The target was a PD-(D/E)XK nuclease domain-containing protein from Aeromonas.

Target sequence: MQYTLDGFEAPPELSTEEEKSNQQLQTKIRGILEEFKYAEGNNLAIPKTFKTRVPYEDLYGLKAFSAFVINHPLDGLTRVEPHQQQVSGSVDRKFPFFLQSAHKAPEPNVIILIEGQGHKKAAFEWLKFEATKCAEKNIKCYDLAEFTLWL

Starting binder sequence: MKEGLEGEELELYEKFERVILHLLEQFFLNISNFKEALSETAEALTKEEKEFFLEVLDDVARVRGFDLTPGGDEEIAKKYVERALQ

Modelled complex:
Amino acid sequence: MQYTLDGFEAPPELSTEEEKSNQQLQTKIRGILEEFKYAEGNNLAIPKTFKTRVPYEDLYGLKAFSAFVINHPLDGLTRVEPHQQQVSGSVDRKFPFFLQSAHKAPEPNVIILIEGQGHKKAAFEWLKFEATKCAEKNIKCYDLAEFTLWL
Amino acid sequence: MKEGLEGEELELYEKFERVILHLLEQFFLNISNFKEALSETAEALTKEEKEFFLEVLDDVARVRGFDLTPGGDEEIAKKYVERALQ
């Protein structure tokens, strides 16, 4: 980083690479949805449709956007939140937060989609197990292959 | 810092606290949402409000126990906010 005089900024390449990786994952998901004949539209009342950048109210009452909401032919309305995991991420810092957000989501089904588990396969399996504990909402933790099989 | 505030300053502190927590949430959940919300925040605030926002950020980080270990997510998010508001 050219400007490190005041202390360290987050490395620009880490921030840029994370955003690029998340965008690439979202592009892959869109391609898979289209391959499975899901149609993008503003009306999710029809099975096999999806919408991107869907507004919701977050934990603090402020507007945010989810990456996808789909109308699955068997499960119905499902929020899909994709995350491209990096090697250095802490399971405990992020995964409880993903679960809290999923619990508050307005949709009856939520998929926490984690791709690129890196060094933390056990943490991914732990998250899968923790997601099954919600009695009030169907929360699933899938990788991209599992998501594709579920479609 | 919060305990010494009353009236309009306390209302502003609490509003900024919600925005700070929202920004941290979105940094974890969706970096594009974080960057968008941060840009909107920076555009909406006056210079004086930015200065107060940064004071609130420091206080919230202290009170809420942000892990400011260098390279950690909360430290990185805080530095992005500081950079955008300076």

All structures and binding outcomes described here were predicted by computation, and none was measured.

The first round made the mutation E25->H in the binder's first helix, where the glutamate lay against target Y60 and F97, close to the negative charge of target D58. The variant came out ahead in the prediction and became the parent sequence. Histidine kept both aromatic contacts and added target L59, so it probably helped by relieving charge repulsion while offering a ring for packing.

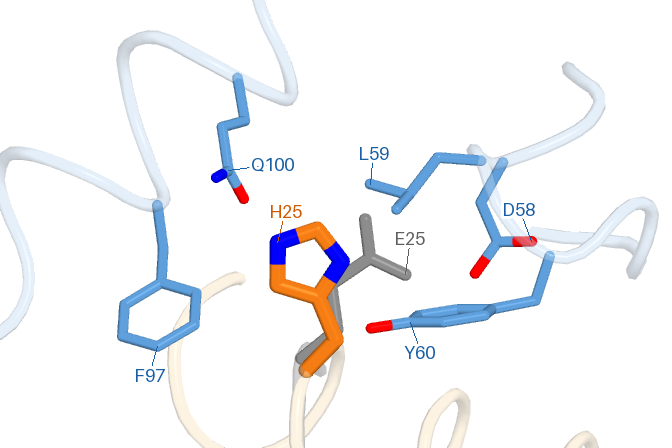
Binder E25->H beside target D58, L59, Y60 and F97, with the old side chain gray, the new one orange and target residues blue. These views use one predicted model apiece and draw its polar contacts as dashes; a bond that most other predictions lack is treated as absent in the text.

Round two tried L24->R in the same helix, at a leucine with no lasting target contact. It ranked far worse and was dropped. The binder could no longer be placed reliably on the target, leaving no contacts to explain the result.

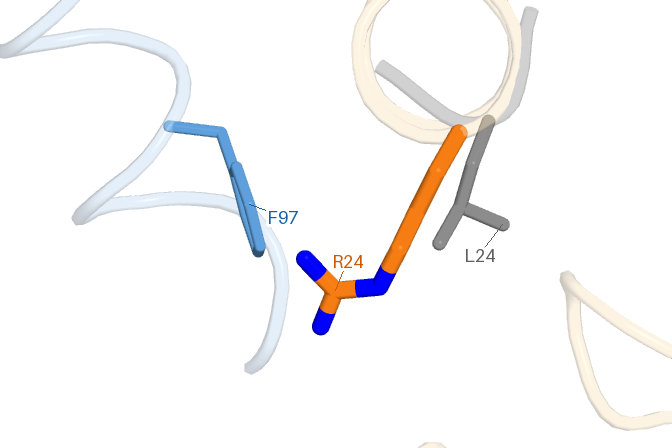
Binder L24->R near target F97, with the variant overlaid on the parent's pose.

In the binder's second helix, N33 rested against target F65 and hydrogen-bonded to its backbone. Round three made N33->V, and the variant was predicted to bind more weakly. Valine still touched F65, but its side chain cannot form hydrogen bonds, which likely accounted for the loss. N33 stayed.

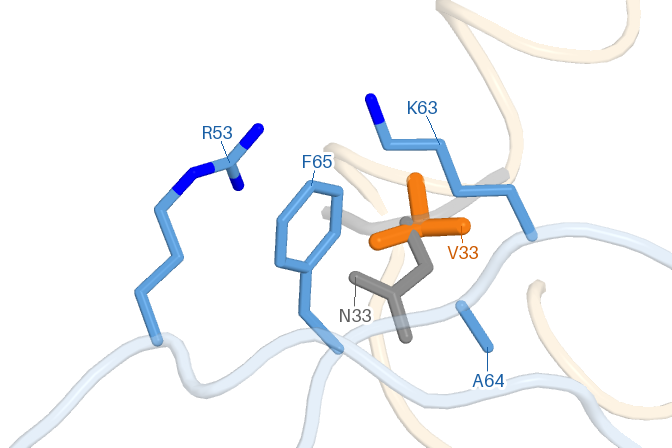
Binder N33->V with target R53, K63, A64 and F65.

Round four introduced H22->Y in the first helix, where the histidine hydrogen-bonded to target D58 and nestled against D58, Y60 and L62. The mutation was predicted to be severely damaging and was discarded. No dependable binding arrangement emerged, perhaps because tyrosine could not reproduce the compact shape and bonding geometry of histidine.

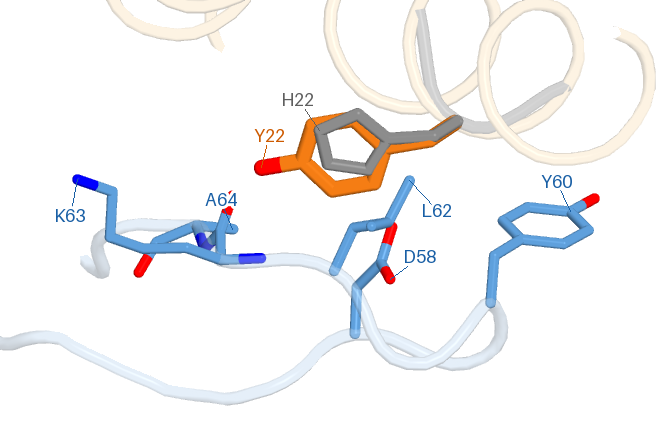
Binder H22->Y overlaid on the parent's pose, among target D58, Y60 and L62.

Round five combined N33->Y, at the asparagine bonded to the target F65 backbone, with Y80->M, at a fourth-helix tyrosine lying against target L14. The pair came out behind in the prediction, and neither was kept. The binder shifted, with its Y33 meeting target R53 and F65, its M80 meeting target S15, and its L29 reaching target H83. Losing the backbone hydrogen bond was again a plausible cause, although the effects of the two mutations could not be separated.

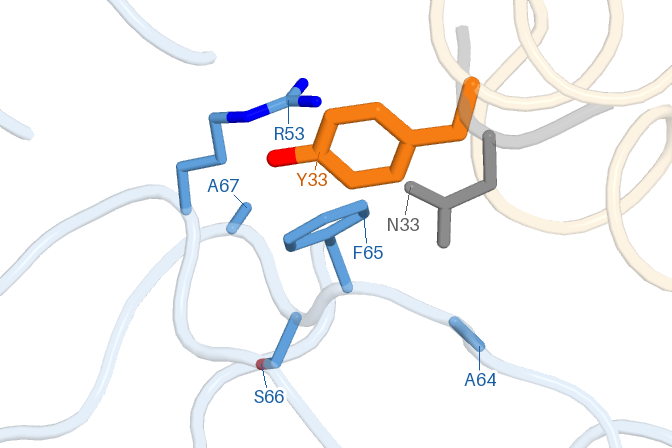
Binder N33->Y beside target R53, A64 and F65.

Round six paired V19->I and F28->M in the first helix. The valine only grazed target L62, while the phenylalanine lay against target K94 and F97. This variant ranked better, and both mutations entered the parent sequence. Each new side chain kept its predecessor's partners, and binder D73 gained a salt bridge to target R93. Flexible methionine or bulkier isoleucine may have let the helix settle more comfortably, but neither could be credited alone.

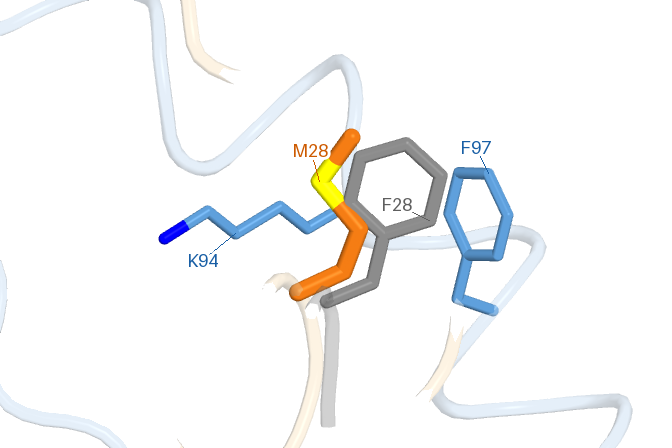
Binder F28->M with target K94 and F97.

Round seven applied L24->R to this parent, in which the leucine still had no consistent target partner. The variant was predicted to bind more tightly and was carried forward. Arginine lay against target F97, and binder H25 gained a hydrogen bond to the F97 backbone and contact with target Q100. Meanwhile, binder D73 lost its bridge to target R93, and binder Y80 lost a hydrogen bond to target S15. The attraction of arginine's flat, positive end to aromatic rings may have contributed. Since the same mutation had ranked far worse without I19 and M28, its value evidently depended on the surrounding sequence.

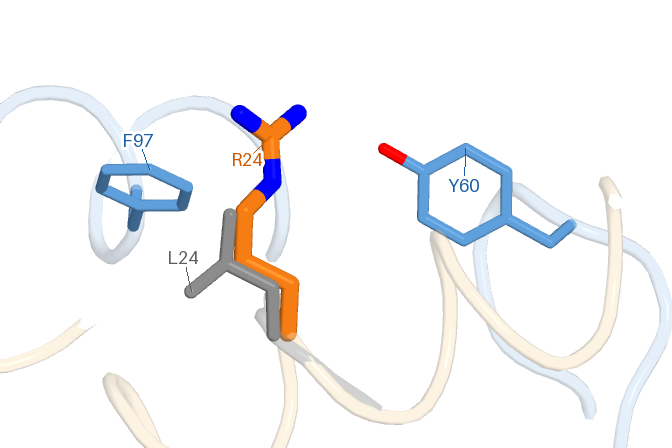
Binder L24->R with target Y60 and F97.

Binder K35, in the second helix, formed a salt bridge with target E19. The mutation K35->I in round eight was predicted to be damaging, so lysine remained. Isoleucine merely brushed target F8 and E19, suggesting that a little nonpolar contact could not replace the charge pair.

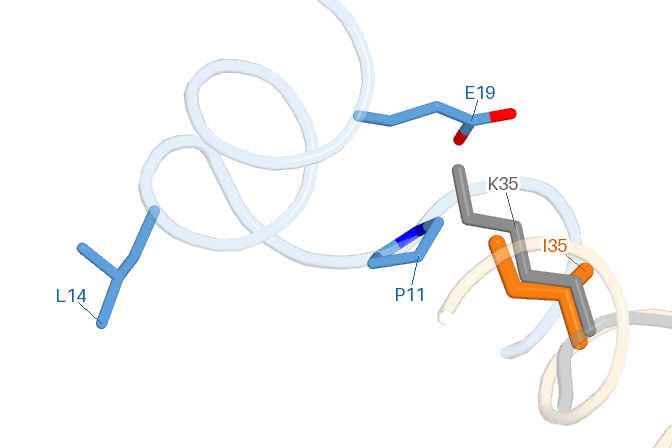
Binder K35->I near target P11, L14 and E19.

Round nine made Y80->E, replacing a tyrosine that touched target L14 and hydrogen-bonded to its backbone. The variant came out ahead in the prediction and became the parent sequence. Glutamate hydrogen-bonded to target S15, while binder F27 gained contact with S15 and binder I31 with target E18. This closer fit around the start of a target helix apparently outweighed the like charges now facing each other, binder E80 near target E13 and binder D73 near target E18.

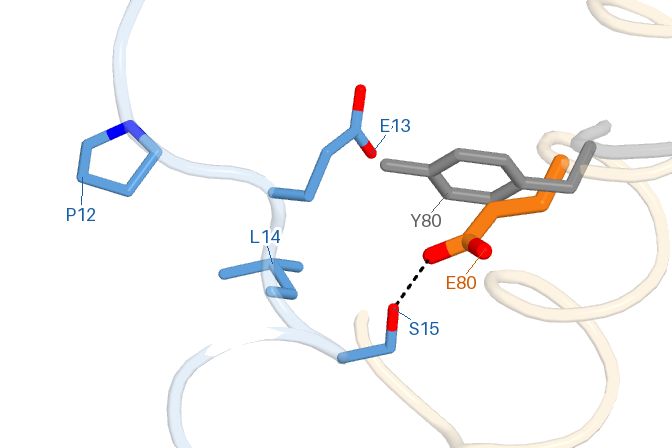
Binder Y80->E alongside target E13, L14 and S15.

In round ten, N33->D changed the partner of the target F65 backbone, and R83->E changed a fourth-helix arginine that just reached target E13. Together they ranked far worse and were set aside. The prediction gave no trustworthy complex. Aspartate lacks asparagine's hydrogen bond donor, and glutamate could be repelled by target E13, so either or both may have been responsible.

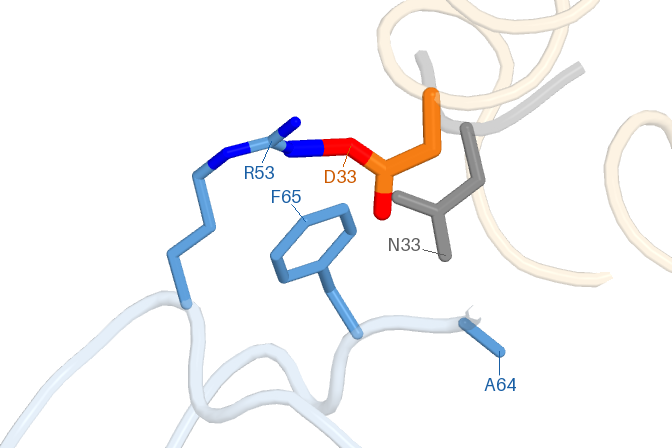
Binder N33->D with target R53, A64 and F65.

Round eleven tested D67->W at a binder loop residue that formed a salt bridge with target R93. Weaker binding was predicted, and the aspartate was retained. Tryptophan found no stable partner. Binder D73 took up a bridge to R93 and binder N33 reached target A64, but binder H25 lost its hydrogen bond to target F97 and its contact with Q100. The loop's charge pair may therefore have helped to position the wider interface.

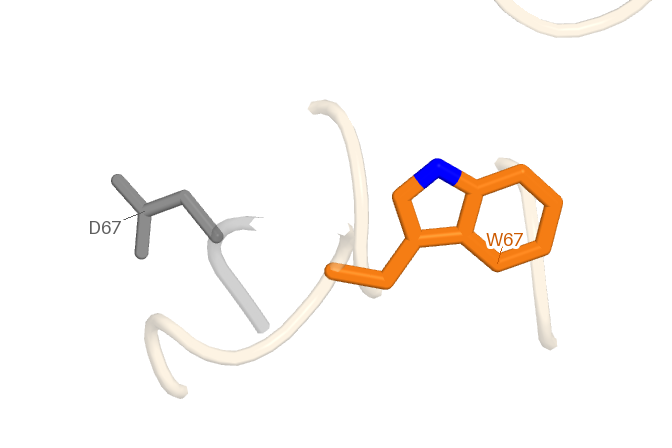
Binder D67->W, with the parent overlaid on the new pose and no target residue near enough to draw.

Binder Q26, in the first helix, made only glancing contact with target Y56, D58 and A64. With Q26->Y in round twelve, the design came out far behind in the prediction, and the parent stood. No convincing placement was found, possibly because the space was too confined for a rigid ring.

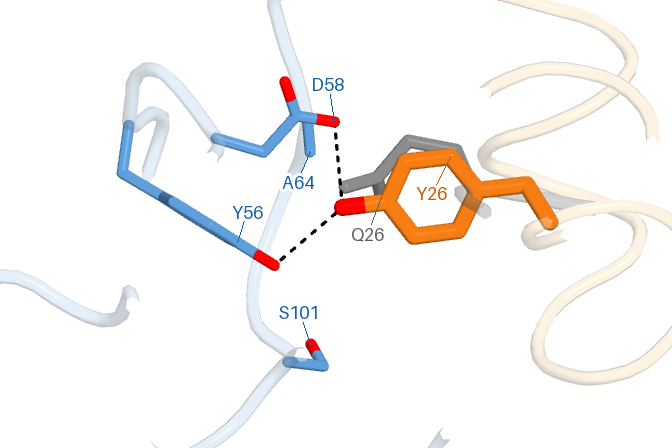
Binder Q26->Y among target Y56, D58, A64 and S101.

Round thirteen shortened the same lightly engaged glutamine with Q26->N. This ranked worse and was not adopted. Asparagine skimmed target D58 and A64 but no longer reached Y56. Binder H22 also lost its packing against target D58, and binder H25 its bond to the target F97 backbone. Both results at position 26 suggested that glutamine's length and flexibility helped its neighbours sit well.

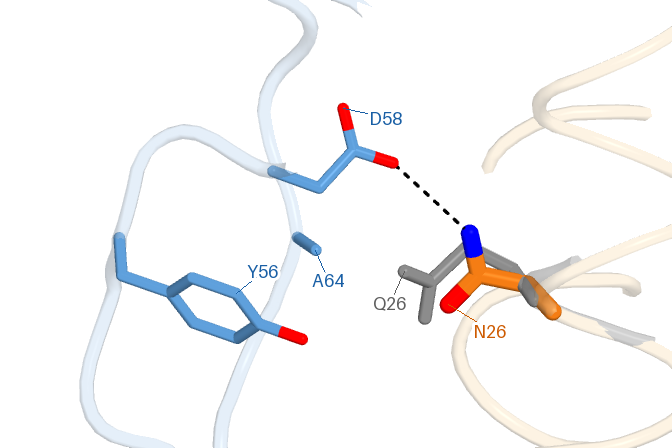
Binder Q26->N with target Y56, D58 and A64.

Round fourteen made R83->M at the arginine on the fringe of target E13. The mutation was predicted to be tolerated, with essentially no change in rank, and the parent sequence was kept. Methionine made no persistent target contact, implying that the arginine's faint one contributed little.

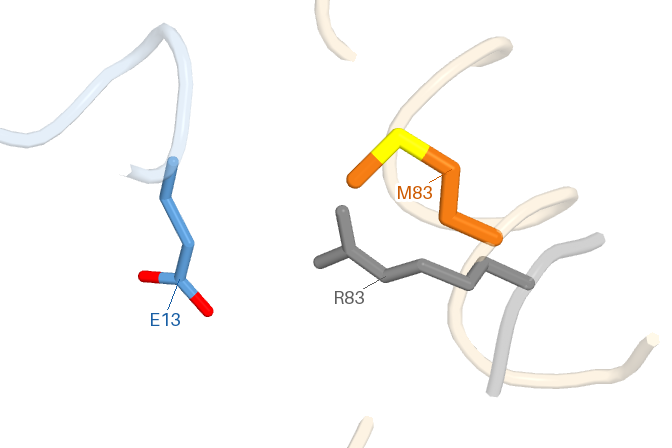
Binder R83->M near target E13.

In round fifteen, L29->N replaced a first-helix leucine seated against target F98 and S101. The variant was predicted to bind much more weakly and was dropped. Its position on the target became uncertain. Asparagine is close to leucine in size, so the likely problem was a polar amide at a site that favored a hydrophobic group.

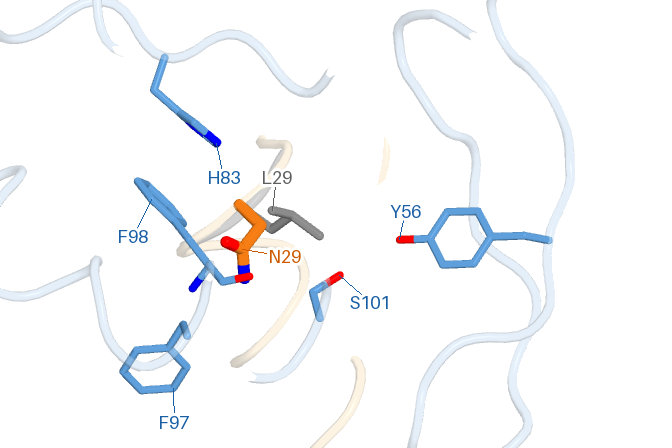
Binder L29->N overlaid on the parent's pose, near target H83, F97, F98 and S101.

Round sixteen tried H22->I at the histidine bonded to target D58 and flanked by Y60 and L62. It ranked far worse, and histidine stayed. As with tyrosine, no reliable complex was obtained, suggesting that neither aromatic nor aliphatic bulk could stand in for a small, hydrogen-bonding ring.

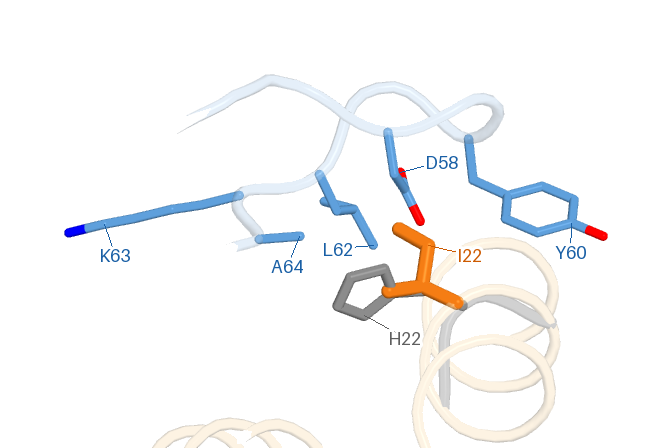
Binder H22->I overlaid on the parent's pose, beside target D58, Y60 and L62.

Round seventeen made L29->S at the leucine facing target F98 and S101. This was predicted to be highly damaging and was not kept. Serine made only marginal contact with target H83, F97, F98 and S101. Binder H25 lost its bond to the target F97 backbone, and binder D73 moved away from target E18 and K94. Both polar replacements thus pointed to leucine as a hydrophobic anchor.

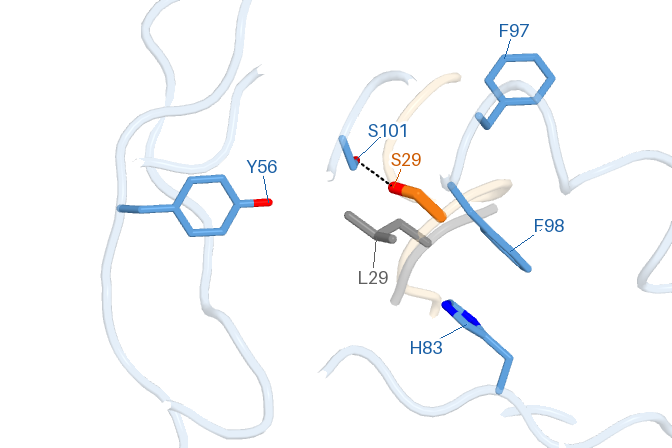
Binder L29->S with target H83, F97, F98 and S101.

Binder E36, in the second helix, formed a salt bridge with target R53. Round eighteen made E36->G, which ranked about the same and left the parent unchanged. Glycine had no regular target contact, and binder I31 parted from target E18. This bridge seemed dispensable, though the contacts did not reveal why.

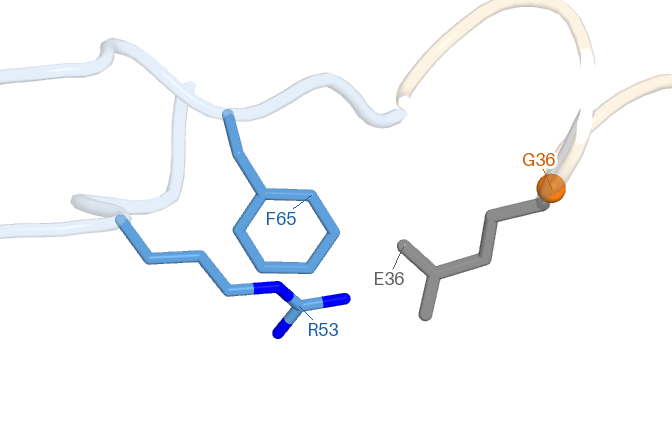
Binder E36->G near target R53 and F65.

Round nineteen introduced L21->I at a first-helix leucine lying against target Y60. The variant came out far behind in the prediction, and leucine was retained. Isoleucine still met Y60, and binder N33 gained contact with target A64. However, binder H22 lost target Y60, and binder H25 lost both target L59 and its bond to the F97 backbone. Branching closer to the main chain probably nudged the helix enough to unseat both histidines.

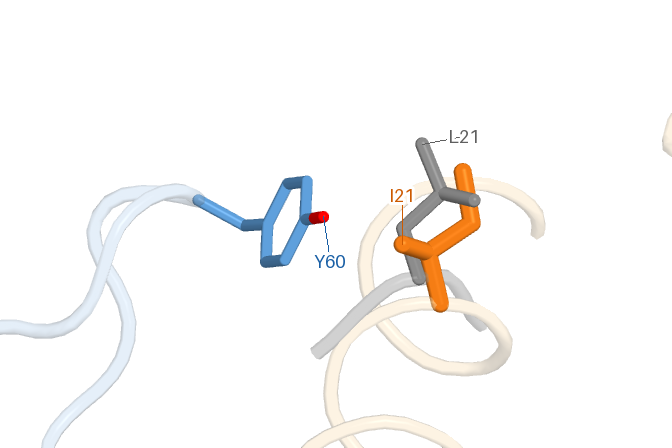
Binder L21->I beside target Y60.

The best design overall was the parent sequence from round nine, carrying V19->I, L24->R, E25->H, F28->M and Y80->E. It ranked far better than the start, and its interface was predicted with confidence.

Final binder sequence: MKEGLEGEELELYEKFERIILHLRHQFMLNISNFKEALSETAEALTKEEKEFFLEVLDDVARVRGFDLTPGGDEEIAKKEVERALQ

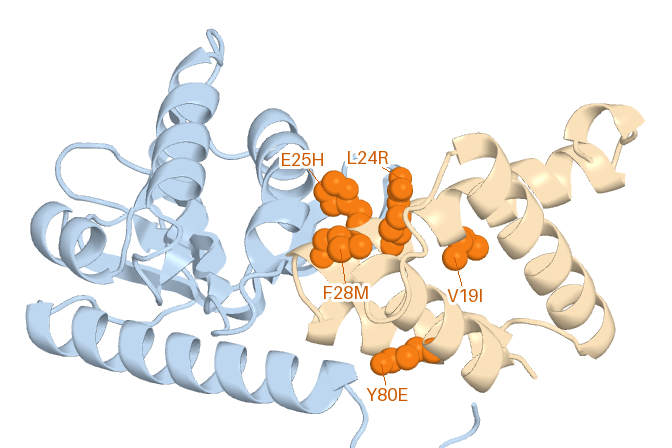
The whole final complex, with the target pale blue, the binder pale orange and side chains that differ from the start as orange spheres.

Against this target, the predictions favored a binder whose first helix fitted closely along target D58 to L62 and K94 to S101. That helix called for leucine at 21 against target Y60, histidine at 22 bonded to target D58, glutamine at 26, and hydrophobic leucine at 29 against target F98. Around target F97, histidine was preferred to an acid at binder position 25, and arginine was favored at 24 only once binder I19 and M28 were present.

Elsewhere, the predictions favored polar partners: binder N33 for the target F65 backbone, binder K35 for target E19, binder D67 for target R93, and binder E80 for target S15. Binder positions 36 and 83 were more forgiving, accepting glycine and methionine respectively. The changes to avoid, by these predictions, were polar residues at 29, tyrosine or isoleucine at 22, a bulkier or shorter side chain at 26, loss of the hydrogen bond at 33 or the salt bridges at 35 and 67, and even the exchange of leucine for isoleucine at 21.